The target is a secreted Zn-dependent protease from Flavobacteriaceae.

Target sequence, possibly a single domain: MNKIILLLFLVVSISSLSQETNYIDNDTVLSWDMTRKLKWVDFKGVKDTTNYSRHGAVTNYSLYLFPKKIYPKDYEKINVIPLMYKNTSWSVDESVGLLLHEQLHFDIAELYARKIRKCFEELKKGGENNIYTYIKIANELDFQCTEYQKLYDSETRHGQIGLRQLAWQRKIARELNELMNYSYKAKLKDIQN

Starting nanobody, numbered sequentially along the chain: QVQLQESGGGLVQPGGSLRLSCAASGDTSGIYLVGWYRQAPGHQRELVAVKSDDGDTEYTESVKGRFTISRDNARKMVYLQMNSLKPEDTAVYYCNALGRSTSGGRPRKAVYWGQGTQVTVSS

Modelled complex:
């Protein structure tokens, strides 16, 4: 009798723990978290050789603004997370070095998410209540992220230049730490509705 | 891409009425919020009215009961019926839309603005 009750409590406890993870990780998407690095199993997509003939892998991500529908009265709820899209991310070379290169693409996305969150906090402190000001700044920083990603790939030759790759890893780690107060714990509800 | 074009502005006497129209072109399938903003000289652009895709509306306090936003999705039109106009309603009126875009394979918020139409309420 007591052993059966204990097993039932253990099952409930396990289910509760799985619901409290600090990131989103499901069949289709992964949110950024310092405790969850990319794995090659996350790259489920089919290689696109027509547009990426020199790439060993592609990490397809977005700077996802949520809620999905943002209304003028709810301007304070707007926030951002990086999402990696598993079904459109792909690889042809599953080396550790290439995975570290792809991880830094995702880390750069988090860097820009933190820059956006900082701008949102500054706007809120300034009394800004127009949602289009928030969306405009987020889109501008998303564009800057895209340009920074291109610079990273250019300087490292898509991760093939080891000394440059290491220098970028140290730079991004420093920049992330400088913005650690703008970290956010992604929740599944952030991408629903 | 979405393009918005306003029409229906003009000169009107106090107490008069105008109906503003906004024609949308392009792929409007992702748009979930449409609205009207206005900007008087020396002022910031301010909200006038918004309408969501589920029918909810919001109006700035100074126009409640006088202005009505409506939407015709089949014709890709947004309207602002403006009644009991006052000199303080004088401004450039802008049509606006907010939606989701998947351009480049990444979902993002897409904001569209018209060029504006002048409304002048002479005293």
């Amino acid at each position: 009798m007591n052993k059966i009750i204990l097993l039932l409590f253990l099952v409930v406890s396990i289910s509760s723990l799985s619901q409290e993870t600090n990131y989103i990780d499901n069949d289709t998407v992964l949110s950024w978290d310092m405790t969850r690095k990319l794995k090659w199993v996350d790259f489920k997509g089919v290689k696109d050789t027509t547009n990426y003939s020199r790439h060993g892998a592609v990490t397809n991500y977005s700077l996802y603004l949520f809620p999905k529908k943002i209304y003028p009265k709810d301007y304070e709820k707007i926030n951002v997370i990086p999402l990696m899209y598993k079904n459109t991310s792909w690889s042809v070379d599953e080396s550790v070095g290439l995975l570290l290169h792809e991880q830094l693409h995702f880390d750069i996305a988090e860097l820009y998410a933190r820059k956006i969150r900082k701008c949102f906090e500054e706007l809120k402190k300034g009394g800004e209540n127009n949602i289009y000001t928030y969306i405009k700044i987020a889109n501008e920083l998303d564009f800057q992220c895209t340009e920074y990603q291109k610079l990273y790939d250019s300087e490292t030759r898509h991760g093939q230049i080891g000394l440059r790759q290491l220098a970028w890893q140290r730079k991004i780690a420093r920049e992330l730490n400088e913005l650690m107060n703008y970290s956010y714990k992604a929740k599944l509800k952030d991408i629903q509705n | 891409q979405v393009q918005l074009q306003e029409s229906g502005g003009g000169l009107v006497q106090p107490g008069g009425s105008l109906r503003l129209s906004c024609a949308a072109s392009g792929d409007t399938s992702g748009i979930y919020l449409v609205g009207w903003y206005r900007q008087a000289p020396g002022h910031q652009r301010e909200l006038v009215a918004v309408k969501s895709d589920d029918g909810d509306t919001e109006y700035t306090e100074s126009v409640k009961g006088r202005f009505t936003i409506s939407r015709d999705n089949a014709r890709k039109m947004v309207y602002l019926q403006m009644n009991s106009l006052k000199p303080e309603d004088t401004a450039v009126y802008y049509c606006n839309a907010l939606g989701r875009s998947t351009s480049g394979g990444r979902p993002r918020k897409a904001v569209y603005w018209g060029q504006g139409t002048q409304v002048t309420v002479s005293s």

All structures and binding outcomes here are computed rather than measured.

## Round 1: R106L

With R106L in CDR3, predicted binding is weaker than for the starting design, our first baseline. Arg106 lies against the target's Tyr61 and Ser62 and hydrogen-bonds to the Tyr61 backbone. Leucine reaches Asn60, Tyr61 and Tyr85, but its side chain cannot make that bond, which probably explains the loss. Arginine stays.

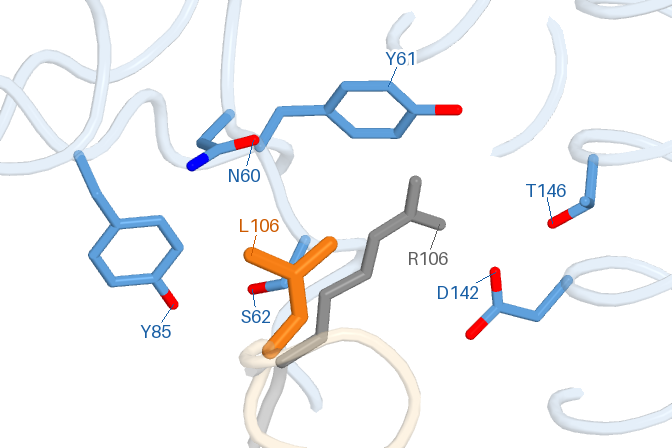
R106L near the target's Asn60, Tyr61, Ser62 and Tyr85, with the old side chain gray, the new one orange and target residues blue. These views use one predicted model apiece and draw its polar contacts as dashes; the discussion ignores those that don't recur across predictions.

## Round 2: Y32K and R108Y

Y32K and R108Y together come out far behind in the prediction and are dropped. In the baseline, Tyr32 of CDR1 rests against the target's Lys69 and Tyr71 and hydrogen-bonds to the Ile70 backbone, while Arg108 of CDR3 has no stable contact. The variant cannot be placed reliably on the target, and the two effects cannot be separated.

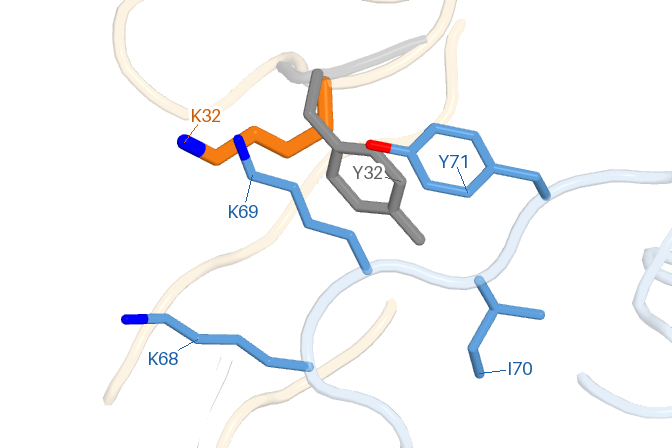
Y32K overlaid on the baseline pose, near the target's Lys68, Lys69, Ile70 and Tyr71.

## Round 3: P107F and R108A

Predicted binding is much weaker with P107F and R108A, so the baseline stands. The binder's Pro107 normally touches the target's Tyr64 and Tyr85. Exchanging a compact, rigid residue for a bulky one might disturb CDR3, but its neighbour changes too, and there is no trustworthy pose to inspect.

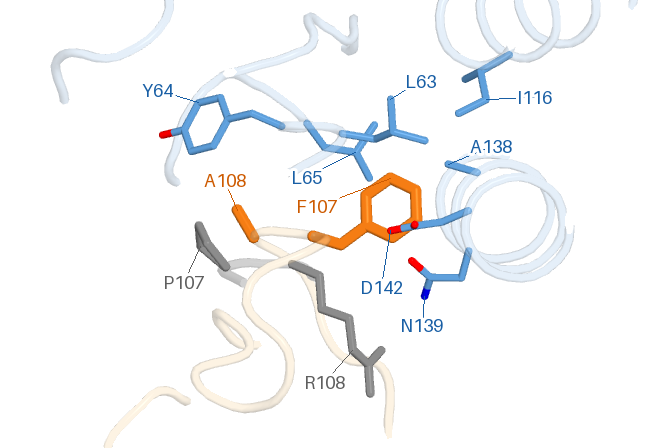
P107F and R108A overlaid on the baseline pose, near the target's Tyr64, Leu65, Asn139 and Asp142.

## Round 4: K109L

K109L comes out ahead in the prediction and becomes the baseline. Lys109 of CDR3 touches the target's Leu65, Ile70 and Ile135 and hydrogen-bonds to the backbone of Leu65, Pro67 and Lys68. Leucine gives up those bonds but keeps the hydrophobic contacts with Leu65 and Ile135.

Meanwhile the binder's Arg100 gains contact with Tyr64, bonds to the Leu65 backbone and loses a close like-charge approach to Lys68. My reading is that leucine suits the hydrophobic patch and frees the nearby backbone for arginine.

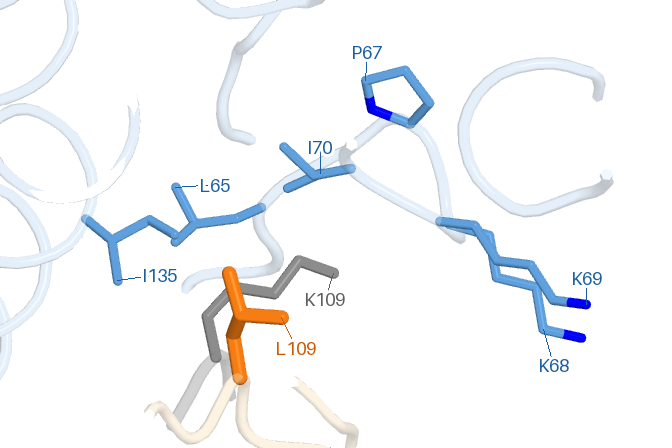
K109L among the target's Leu65, Pro67, Lys68, Ile70 and Ile135.

## Round 5: T102I and S103T

T102I and S103T make predicted binding stronger, and both are carried forward. Neither CDR3 position contacts the target consistently, before or after. Elsewhere, the binder's Pro107 gains Ser62 and Leu109 gains a backbone hydrogen bond to Asn139, while Tyr32 loses Tyr71. Two β-branched residues might restrain the loop, but the contacts do not explain the gain.

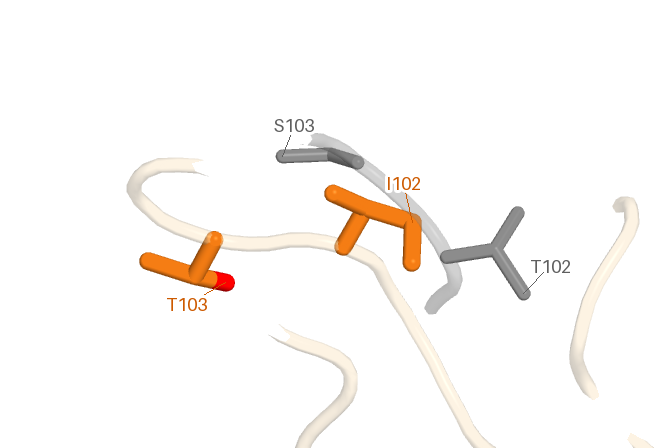
T102I and S103T, with no target residue close enough to draw.

## Round 6: Y32N and L33W

The CDR1 pair Y32N and L33W falls far behind the baseline in the prediction and is discarded. Asn32 only grazes the target's Lys69, losing tyrosine's contact and backbone hydrogen bond with Ile70. Trp33 keeps leucine's contacts with Tyr71 and Pro72 and bonds to the Ile70 backbone itself. Recovering that bond is evidently not enough, though either substitution could be costly.

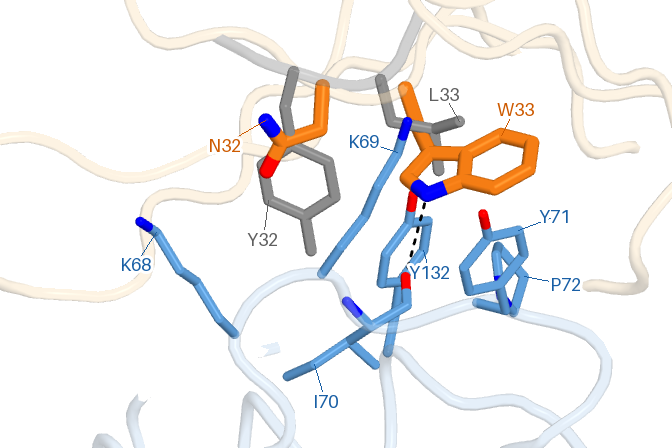
Y32N and L33W beside the target's Lys69, Ile70, Tyr71 and Pro72.

## Round 7: R100D and G105T

R100D with G105T gives much weaker predicted binding, and neither is kept. In this baseline, Arg100 lies along the target's Tyr64 and Lys68 and hydrogen-bonds to the backbone of Leu65, Pro67 and Lys68. The short aspartate holds none of these contacts. Thr105 adds a backbone bond to Asn60, which glycine only brushes, so I suspect the missing arginine.

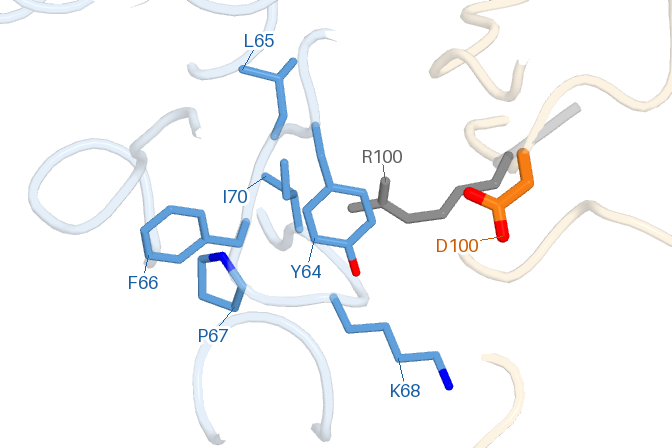
R100D near the target's Tyr64, Leu65, Pro67 and Lys68.

## Round 8: R100E

On its own, R100E comes out far behind in the prediction. Glutamate might seem a natural partner for the target's Lys68, yet it merely skims Tyr64 and loses all of arginine's backbone bonds. The site appears to need a long hydrogen-bond donor for its carbonyls, a role a carboxylate cannot fill. Arg100 remains.

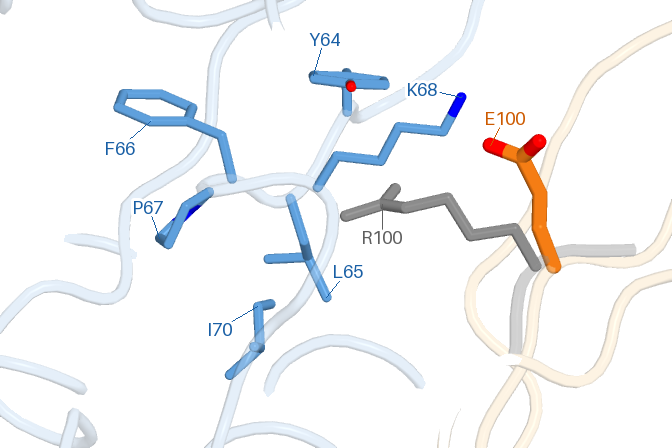
R100E beside the target's Tyr64, Leu65, Pro67 and Lys68.

## Round 9: Y32K

Predicted binding is far weaker with Y32K alone, so tyrosine is retained. Lysine loses the contacts with the target's Lys69 and Ile70, including the backbone hydrogen bond, and the salt bridge from the binder's Asp53 to Lys69 also disappears. Losing the ring and adding positive charge beside two target lysines probably both hurt. This substitution could account for much of round 2.

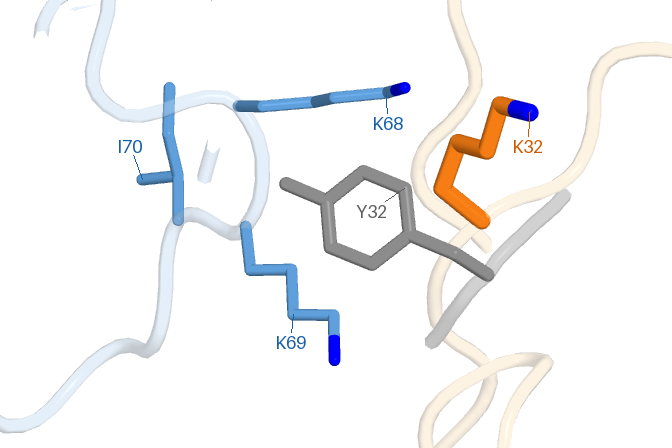
Y32K next to the target's Lys68, Lys69 and Ile70.

## Round 10: L33Y and D53V

L33Y plus D53V comes out behind in the prediction, leaving the baseline unchanged. Tyr33 meets the target's Tyr71 and Pro72 just as leucine does. In CDR2, Val53 hardly reaches Lys69 and cannot replace aspartate's salt bridge. That is a plausible cause, although several CDR3 contacts also go and neither substitution is tested alone.

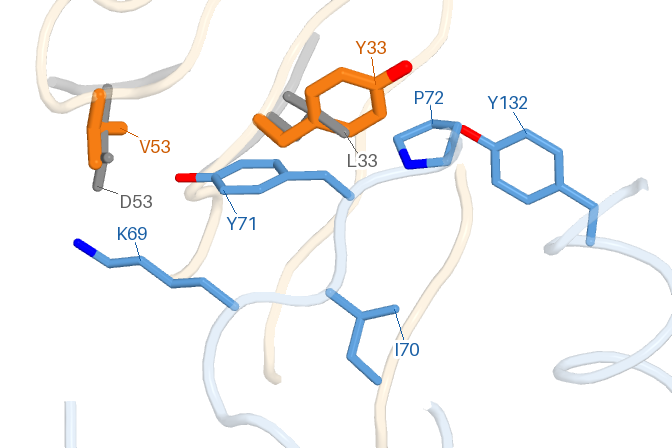
L33Y and D53V near the target's Lys69, Tyr71 and Pro72.

## Round 11: Y32Q and L33V

Y32Q and L33V weaken predicted binding sharply and are set aside. Gln32 touches the target's Lys69 and bonds to the Lys68 backbone, but lets go of Ile70. Val33 still meets Tyr71 and Pro72, while the binder's Asp54 loses its salt bridge to Lys69. Alongside round 9, this suggests that a flexible polar side chain is a poor stand-in for the tyrosine ring.

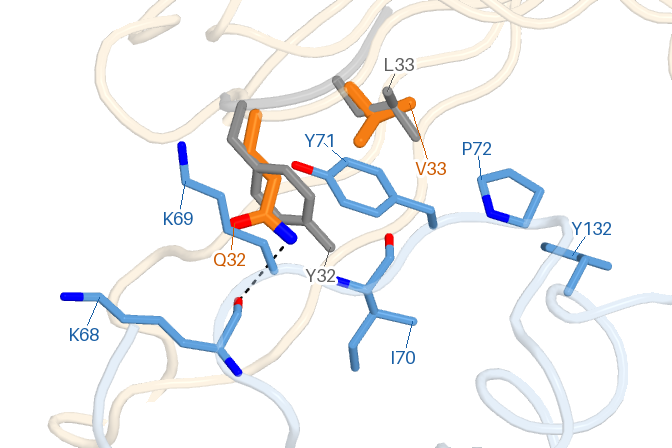
Y32Q and L33V beside the target's Lys68, Lys69, Ile70, Tyr71 and Pro72.

## Round 12: D54Y

For D54Y in CDR2, predicted binding is weaker. Asp54 forms a salt bridge with the target's Lys69, whereas tyrosine makes only glancing contact with Lys69 and Tyr71. The ring seems to offer too little in return for the charge pair, and aspartate stays.

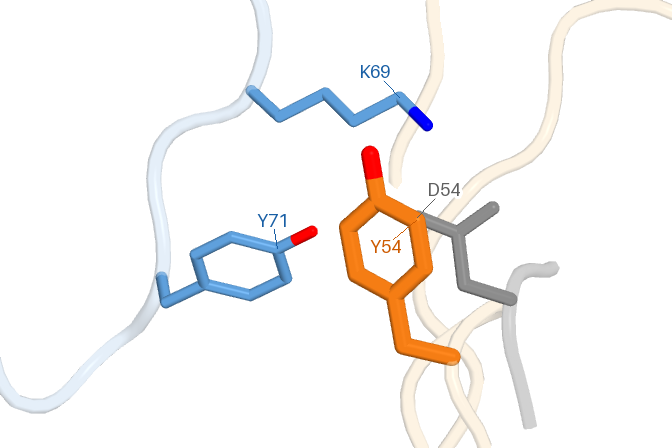
D54Y near the target's Lys69 and Tyr71.

## Round 13: P107N

P107N comes out about level in the prediction and is not adopted. Here proline sits against the target's Ser62 and Tyr85. Asparagine instead touches Tyr64 and makes a backbone hydrogen bond to Tyr85, and the binder's Gly104 gains one to Asn60. Losses elsewhere, including the Asp54 bridge to Lys69, may cancel these gains.

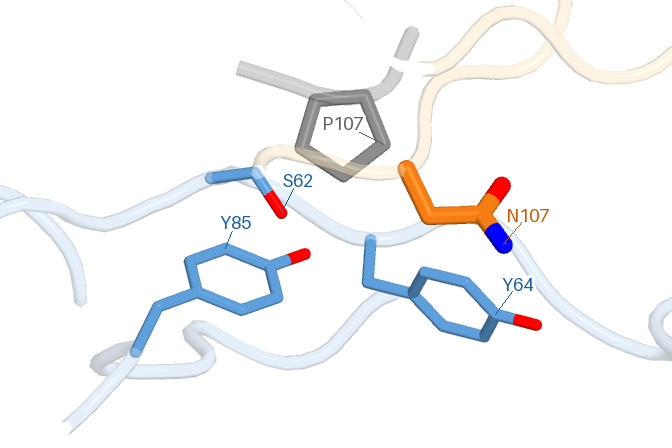
P107N among the target's Ser62, Tyr64 and Tyr85.

## Round 14: D53Q and R100Q

D53Q and R100Q put the design far behind in the prediction, and both are dropped. Gln53 loses the salt bridge to the target's Lys69. Gln100 only grazes Lys68, with none of arginine's backbone bonds. Although the two effects are entangled, the contacts suggest that a shorter, neutral donor cannot do arginine's job.

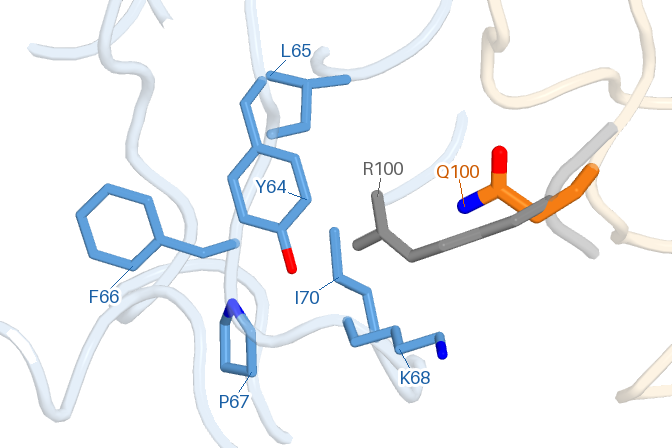
R100Q near the target's Tyr64, Leu65, Pro67 and Lys68.

## Round 15: V50Y and G105S

Predicted binding is essentially unchanged by V50Y and G105S, so the baseline holds. In CDR2, Tyr50 lies against the target's Tyr71 and Pro72, where valine scarcely reaches Pro72. Ser105 adds a backbone bond to Asn60. However, the binder's Leu98 loses Ile135 and Leu109 loses its bond to Asn139, perhaps offsetting the new contacts.

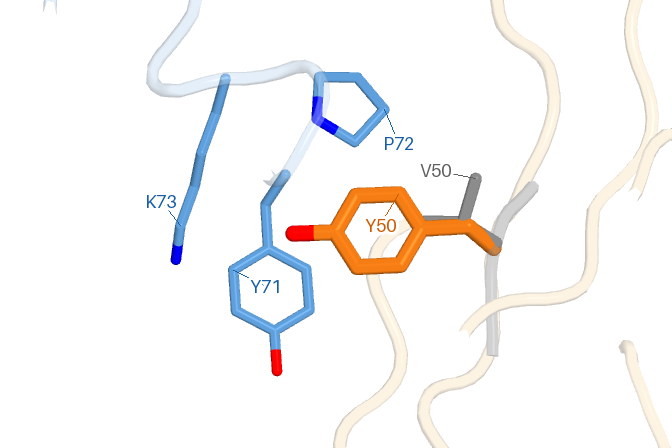
V50Y beside the target's Tyr71, Pro72 and Lys73.

## Round 16: P107D and R108Q

P107D with R108Q comes out ahead in the prediction and becomes the baseline. Asp107 trades proline's contacts with the target's Ser62 and Tyr85 for contact with Tyr64 and a backbone hydrogen bond to Tyr85. The binder's Gly104 and Arg106 gain bonds to Asn60. Gln108 has no stable contact, giving up the salt bridge that arginine makes to Asp142 in the preceding baseline, and the Asp54 bridge to Lys69 also goes.

Asn107 makes much the same contacts without a gain, so they cannot be the whole explanation. Reduced positive charge may help against this lysine-rich surface, but neither substitution can be credited alone.

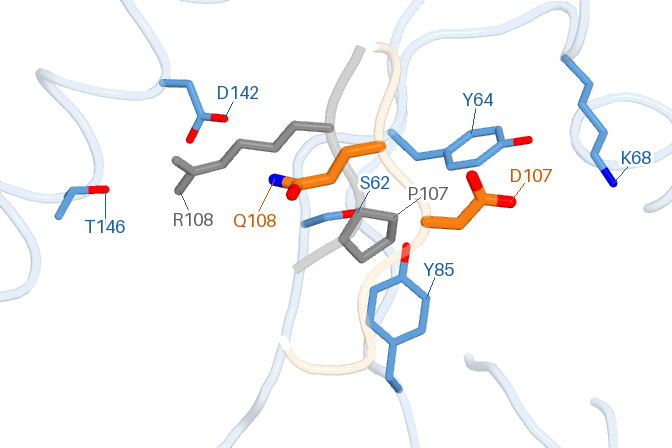
P107D and R108Q near the target's Ser62, Tyr64, Tyr85 and Asp142.

## What the target wants

The best design carries T102I, S103T, P107D, R108Q and K109L. Its interface is modelled with confidence, and its predicted binding is far stronger than at the start.

Final sequence: QVQLQESGGGLVQPGGSLRLSCAASGDTSGIYLVGWYRQAPGHQRELVAVKSDDGDTEYTESVKGRFTISRDNARKMVYLQMNSLKPEDTAVYYCNALGRSITGGRDQLAVYWGQGTQVTVSS

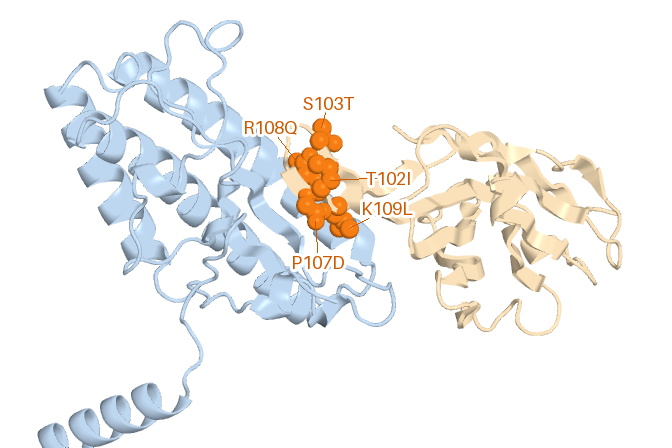
The final complex, with the target pale blue, the binder pale orange and side chains that differ from the start as orange spheres.

The predictions favor tyrosine at binder position 32, against the target's Lys69 to Tyr71, and arginine at 100, donating hydrogen bonds to the Leu65 and Lys68 backbone. They prefer arginine to leucine at 106, beside Asn60 and Tyr61, and leucine to lysine at 109, against Leu65 and Ile135. Aspartates at 53 and 54 are worth keeping near Lys69, though only Asp53 bridges to it in the final model. Ile102 with Thr103, and Asp107 with Gln108, are supported only as pairs.

The binder's Leu33 covers the target's Tyr71 and Pro72, and its Tyr37, Asn96, Leu98, Val111 and Trp113 gather around Tyr132, a largely hydrophobic cluster that no substitution tests.

The predictions argue against lysine at 32, acidic residues at 100, and trading a CDR2 aspartate for a hydrophobic side chain. They also disfavor every combination tried with an amide side chain at 32 or 100, and Phe107 paired with Ala108.